# Shaping a nanobody against a carrier domain-containing protein

The target is a carrier domain-containing protein from Actinomycetota.

Target sequence: MTPQRARELVEAALTRVAPDADLAALAPDADIREALELDSLDFLTYVETLSESSGCRIEEDDYPAFTTVAGGADFLVAHASAP

Starting nanobody: EVQLLESGGGEVQPGGSLRLSCAASGFTSKPLYMSWYRQAPGKQREWVSTIRITGGAYYAESVKGRFTISRDNAKNTLYLQMSSLRAEDTAVYYCAATTNYVPFPDRMRESDVDYWGQGTLVTVKP

All structures here are modelled, and every effect on binding is predicted rather than measured.

## CDR1 and the end of the target helix

Round 1 makes the swap p.Ser29His in the binder's CDR1 loop (numbering is sequential along each chain, not by an antibody scheme). The serine only grazes target Ala78 and His79. Computed binding goes up, and this becomes the running best. His29 rests against target His79, probably because its ring spans a gap that serine is too short to fill.

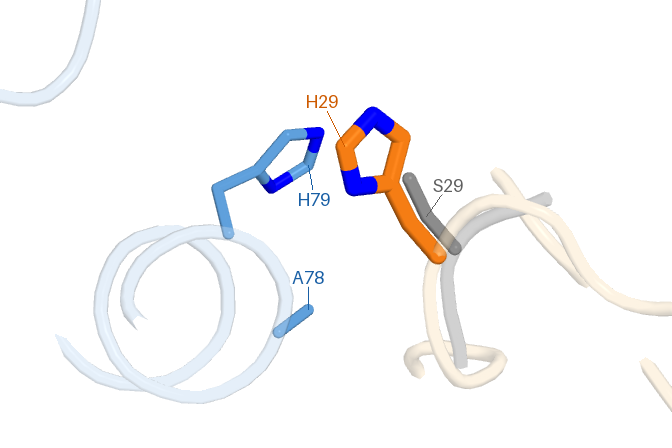
The p.Ser29His swap, with the old side chain in gray, the new one in orange, and target Ala78 and His79 in blue. The close-ups each come from a single predicted structure, whose polar contacts are dashed; the text goes by what most predictions agree on, which may be fewer bonds.

Round 2 tries p.Lys30Ile, where the lysine brushes target Ala78. The variant is inferior by the score, so Lys30 stays. Isoleucine makes the same faint contact, which leaves the drop unexplained.

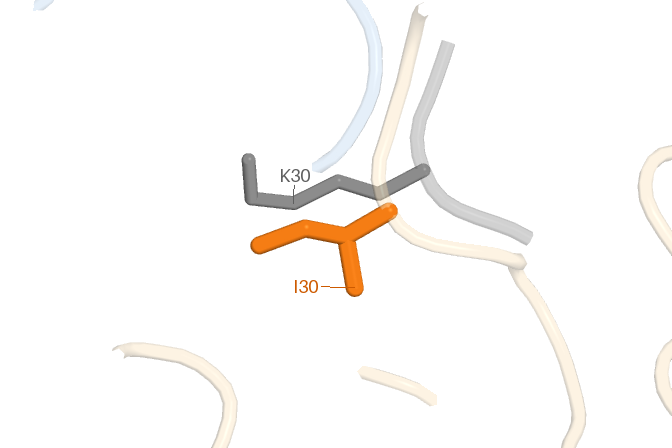
The p.Lys30Ile swap, with no target residue near enough to be drawn.

## The loops around target Asp74

Round 3 combines p.His29Ser/p.Tyr33Arg/p.Arg52Lys. Binder His29 lies against target His79, Tyr33 skims target Asp74, and Arg52 in CDR2 presses on that aspartate and forms a salt bridge with it. By the model, the variant is far less likely to bind. It has no reliable placement on the target. Lysine keeps the charge but lacks arginine's reach and forked tip, which may matter, though the earlier gain at position 29 is also undone.

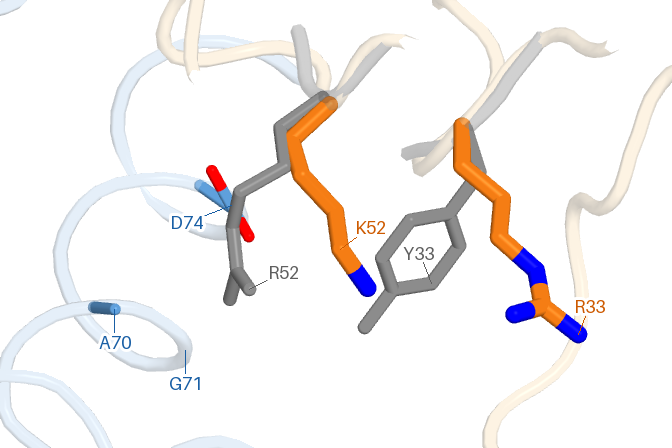
The p.Arg52Lys and p.Tyr33Arg swaps, overlaid on the earlier pose, with target Ala70, Gly71 and Asp74.

Round 4 tests p.Thr54Arg alone. The threonine nestles among target Pro3, Ala73, Asp74 and Val77, and hydrogen-bonds to the aspartate. Computed binding falls sharply, and no convincing complex emerges. A positive charge near an aspartate might sound attractive, but this spot probably has room only for something compact, such as threonine's methyl and hydroxyl.

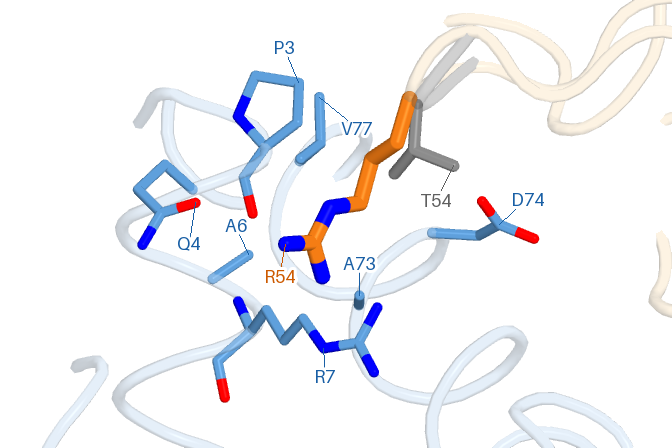
The p.Thr54Arg swap, overlaid on the earlier pose, near target Pro3, Ala73, Asp74 and Val77.

Round 5 spans all three loops with p.Lys30Leu/p.Arg52Tyr/p.Tyr101Thr. Lys30 grazes target Ala78, Arg52 pairs with target Asp74, and Tyr101 in CDR3 covers target Pro64, Ala65 and Gly71. The result is far inferior by the score, with no dependable pose. Losing either the charge pair or the broad ring at position 101 could account for this.

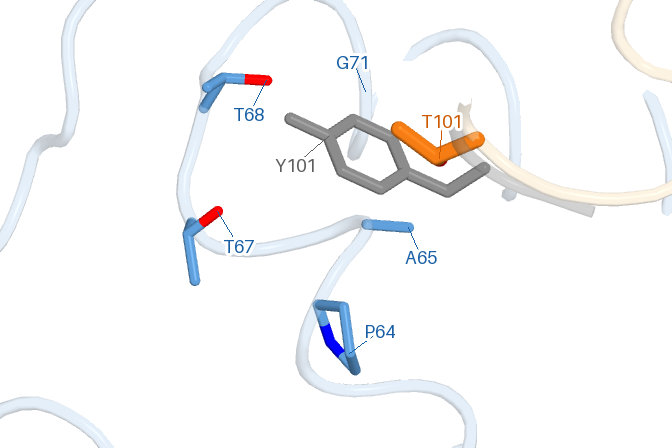
The p.Tyr101Thr swap, overlaid on the earlier pose, near target Pro64, Ala65 and Gly71.

Round 6 brings p.His29Tyr/p.Lys30Ile/p.Ile53Tyr. His29 meets target His79, Lys30 brushes target Ala78, and Ile53 sits on target Asp74, Val77 and Ala78. Computed binding goes down steeply, and the model cannot place the binder with confidence. Tyrosine at position 53 may be too bulky against the helix, although the swap at position 30 has already lost ground on its own.

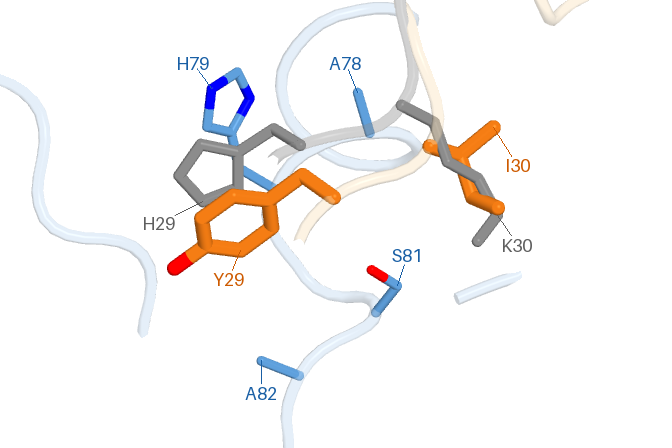
The p.His29Tyr and p.Lys30Ile swaps beside target Ala78, His79, Ser81 and Ala82.

Round 7 applies p.Thr28Trp/p.Ile53Tyr/p.Tyr101Val. Binder Thr28 has no lasting contact, while Ile53 lies on target Asp74, Val77 and Ala78, and Tyr101 on target Pro64, Ala65 and Gly71. The model rates binding as much less likely and finds no trustworthy arrangement. Crowding one contact while shrinking another is a plausible cause, but the effects cannot be separated.

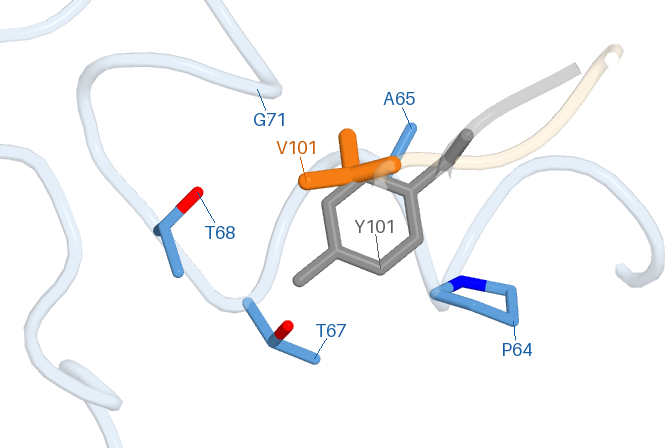
The p.Tyr101Val swap beside target Pro64, Ala65 and Gly71.

Round 8 introduces p.Thr28Val/p.Lys30Ala/p.Thr54Lys. Binder Thr28 lacks a steady partner and Lys30 skims target Ala78. Thr54 fills its niche among target Pro3, Ala73, Asp74 and Val77. By the score this design is far inferior, and its pose is uncertain. As in round 4, a long cation replaces the hydrogen-bonding threonine, which suggests the same problem of fit.

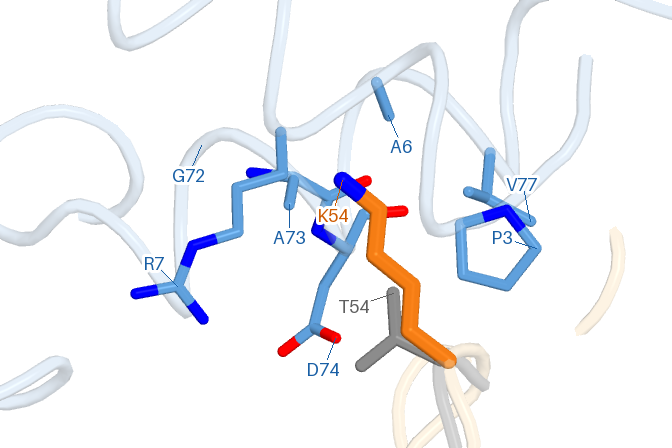
The p.Thr54Lys swap, overlaid on the earlier pose, near target Pro3, Ala73, Asp74 and Val77.

Round 9 makes p.Phe27Trp/p.Leu32Glu/p.Arg52Asn. Binder Phe27 makes no regular contact, whereas Leu32 and the salt-bridging Arg52 both lean on target Asp74. There is a large fall in computed binding, and no credible complex. Removing a positive charge while adding a negative one probably makes the aspartate's surroundings repulsive.

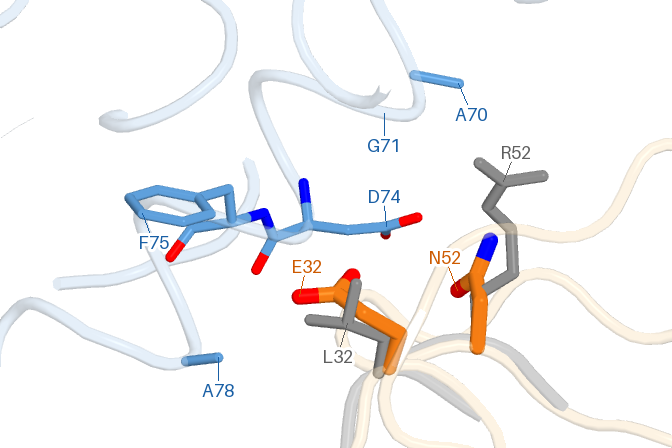
The p.Arg52Asn and p.Leu32Glu swaps, overlaid on the earlier pose, near target Ala70, Asp74 and Ala78.

## The nonpolar patches at target Ala78 and Pro64

Round 10 tries p.Ile53Val on the running best, which still differs from the start only by His29. The isoleucine touches target Asp74, Val77 and Ala78. The variant is superior by the score and is carried forward. Valine keeps all three partners with one carbon fewer, and binder Lys30 now settles against target Ala78. The smaller side chain may let the neighboring loop sit closer to the helix.

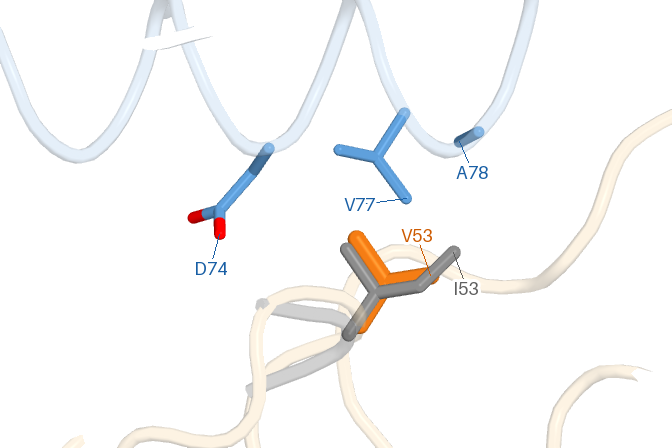
The p.Ile53Val swap beside target Asp74, Val77 and Ala78.

Round 11 combines p.Lys30Ile/p.Ala57Pro/p.Tyr101Trp. At this point Lys30 rests on target Ala78, binder Ala57 has no stable contact, and Tyr101 covers target Pro64 and Ala65. Computed binding goes up, and all three swaps join the running best.

Ile30 reaches target Ser81 as well as Ala78, Trp101 keeps the tyrosine's partners, and Pro57 gains none. The larger ring may cover its nonpolar patch better, and proline may stiffen CDR2, but no swap can be credited alone. Ile30 was unfavorable in round 2, so it may fit differently alongside Val53, or its companions may outweigh a cost.

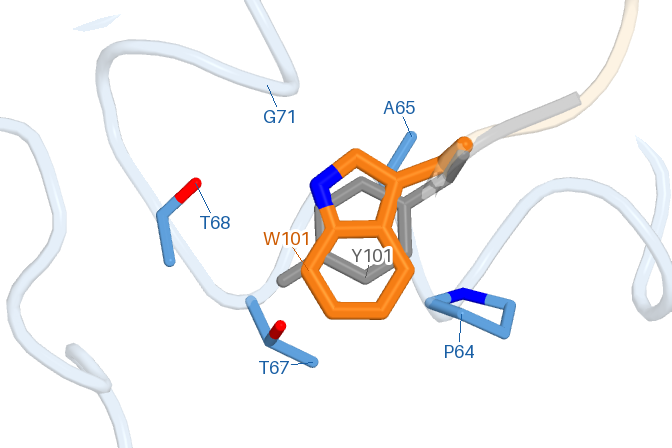
The p.Tyr101Trp swap beside target Pro64, Ala65 and Gly71.

Round 12 tests p.Thr28Trp/p.Ile30Val/p.Arg52Tyr. Thr28 now grazes target Ala82 and Pro83, Ile30 lies on target Ala78 and Ser81, and Arg52 bridges to target Asp74. Binding becomes far less likely by the model, which settles on no clear pose. The lost salt bridge, shared with round 5, is a likely contributor.

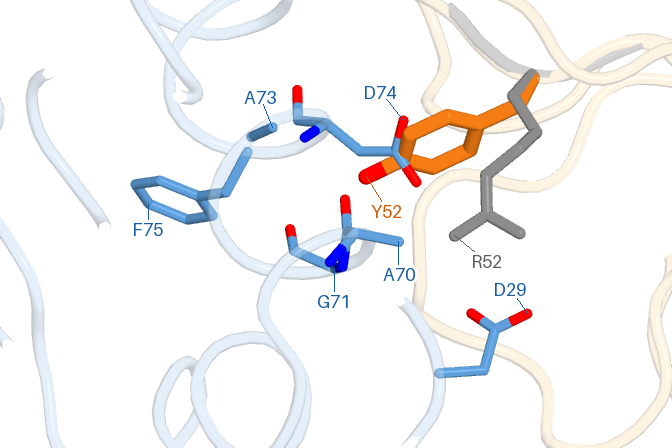
The p.Arg52Tyr swap, overlaid on the earlier pose, near target Asp29, Ala70 and Asp74.

Round 13 stays within CDR1, with p.Phe27Tyr/p.Ile30Val/p.Leu32Val. Phe27 brushes target Pro83, Ile30 contacts target Ala78 and Ser81, and Leu32 abuts target Asp74. The variant proves far inferior by the score. Tyr27 and Val32 keep their predecessors' contacts, but Val30 loses target Ser81 and only skims Ala78. Thinner packing may explain part of the fall, even though each swap is chemically mild.

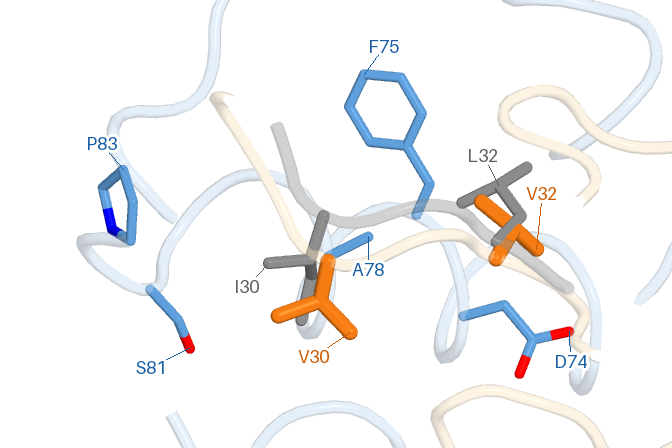
The p.Leu32Val and p.Ile30Val swaps beside target Asp74, Ala78 and Ser81.

## The helix face and the target's tail

Round 14 makes the single swap p.Tyr33Leu, where the tyrosine lightly touches target Asp74. Computed binding is essentially unchanged, and the running best keeps Tyr33. Leucine has no consistent contact with the target, suggesting that the ring's faint touch contributes little.

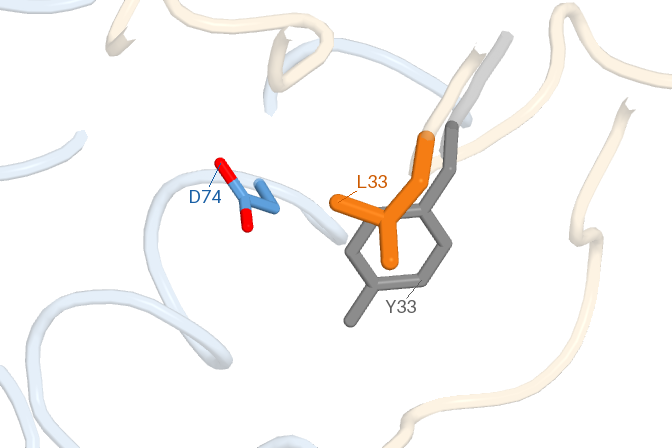
The p.Tyr33Leu swap with target Asp74.

Round 15 applies p.Phe27Met/p.Thr28Tyr/p.Val53Tyr. Phe27 and Thr28 skim the target's tail, the first at Pro83 and the second at Ala82 and Pro83, while Val53 sits on target Asp74, Val77 and Ala78. Computed binding drops a long way, with no reliable complex. All three designs with Tyr53 fare this way, which points to limited room, though that swap is never made alone.

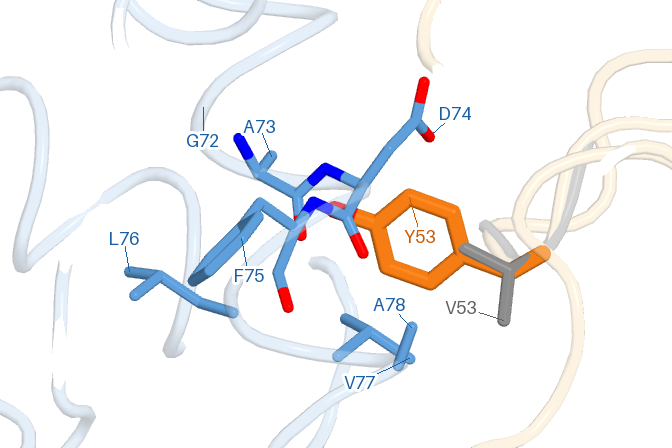
The p.Val53Tyr swap, overlaid on the earlier pose, near target Asp74, Val77 and Ala78.

Round 16 changes only the binder's salt-bridge partner for target Asp74, through p.Arg52His. By the model, the variant is much less likely to bind, and its placement is unresolved. Here the loss belongs to position 52 alone. Histidine is shorter than arginine and mostly uncharged at neutral pH, so it probably cannot sustain the charge pair.

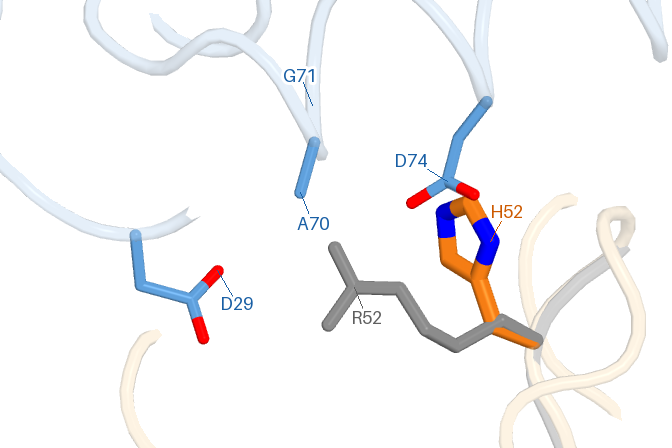
The p.Arg52His swap, overlaid on the earlier pose, near target Asp29, Ala70, Gly71 and Asp74.

Round 17 brings p.Leu32Glu/p.Arg52His/p.Trp101Ala. Binder Leu32 and Arg52 both engage target Asp74, and Trp101 lies over target Pro64 and Ala65. The design is far inferior by the score and lacks a convincing pose. His52 is enough for a large loss by itself, so any further cost from the added acid or the missing ring is unknown.

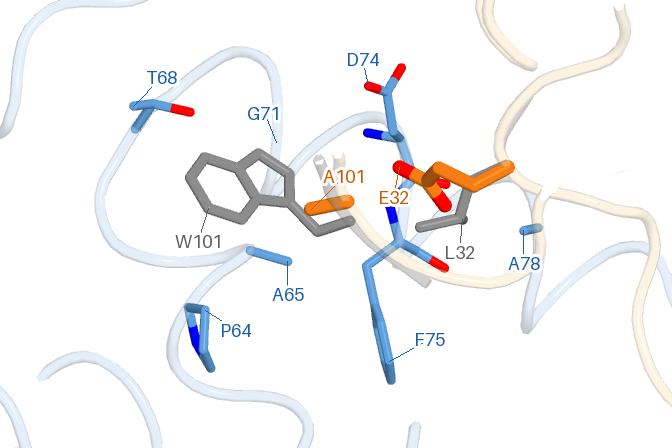
The p.Trp101Ala and p.Leu32Glu swaps, overlaid on the earlier pose, near target Pro64, Ala65 and Asp74.

Round 18 tries p.His29Ser/p.Ile30Arg/p.Asp114Ser. His29 rests on target His79 and Ile30 on target Ala78 and Ser81, while binder Asp114 in CDR3 has no lasting contact. Computed binding goes down sharply. Ser29 still meets target His79, and Arg30 lies against target Ala78 with a hydrogen bond between their backbones, but the contact with target Ser81 is gone. The new bond may not make up for the lost ring and branched side chain, although an indirect effect from position 114 is also possible.

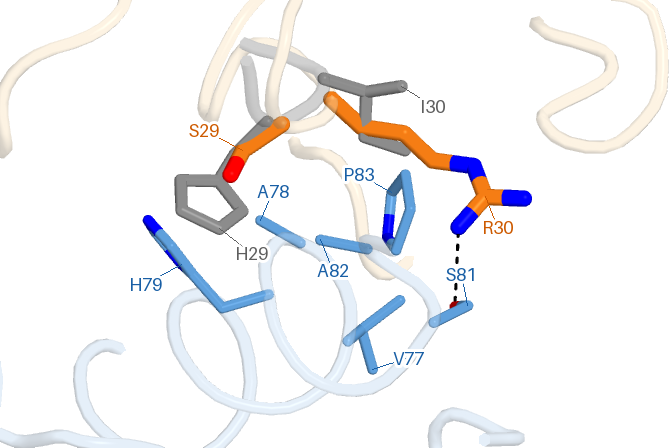
The p.Ile30Arg and p.His29Ser swaps beside target Ala78, His79 and Ser81.

## The whole interface

The best design overall comes from round 11 and carries p.Ser29His/p.Lys30Ile/p.Ile53Val/p.Ala57Pro/p.Tyr101Trp. It is far superior to the start by the score, and its interface is predicted with moderate confidence.

Final nanobody: EVQLLESGGGEVQPGGSLRLSCAASGFTHIPLYMSWYRQAPGKQREWVSTIRVTGGPYYAESVKGRFTISRDNAKNTLYLQMSSLRAEDTAVYYCAATTNWVPFPDRMRESDVDYWGQGTLVTVKP

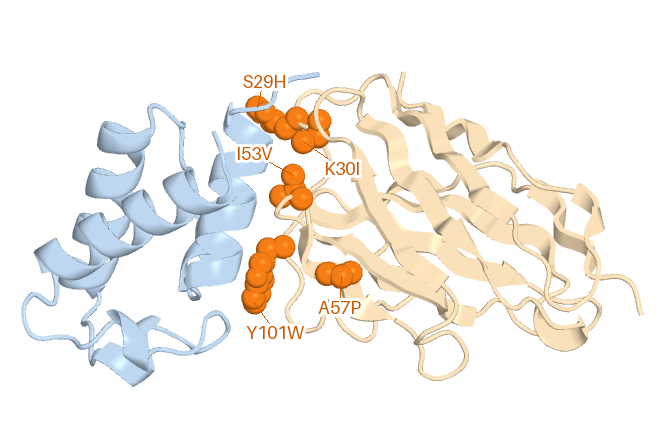
The final complex, with the target in pale blue, the binder in pale orange, and side chains that differ from the start as orange spheres.

The predictions favor a binder built around target Asp74 and the small nonpolar residues beside it on the helix. Binder Arg52 supplies the salt bridge, Thr54 adds a hydrogen bond from a compact side chain, and Leu32 packs alongside without bringing a competing negative charge. The evidence is clearest for Arg52 and Thr54, where single swaps cause large computed losses.

Around that center, the model prefers side chains of closely matched size. Binder position 53 does best with a small branched valine against target Val77 and Ala78, and position 29 with a histidine against target His79. Isoleucine at position 30, reaching target Ala78 and Ser81, and a large aromatic at position 101, over target Pro64 and Ala65, also look suitable, though their support comes from combined swaps. Binder position 33 accepts leucine with little change.

The predictions argue against replacing Arg52, even with lysine in the one combination tried, and against long cations at position 54. With less certainty, because these swaps never appear alone, they also disfavor tyrosine at binder position 53, an acid at 32, valine at 30 and small side chains at 101.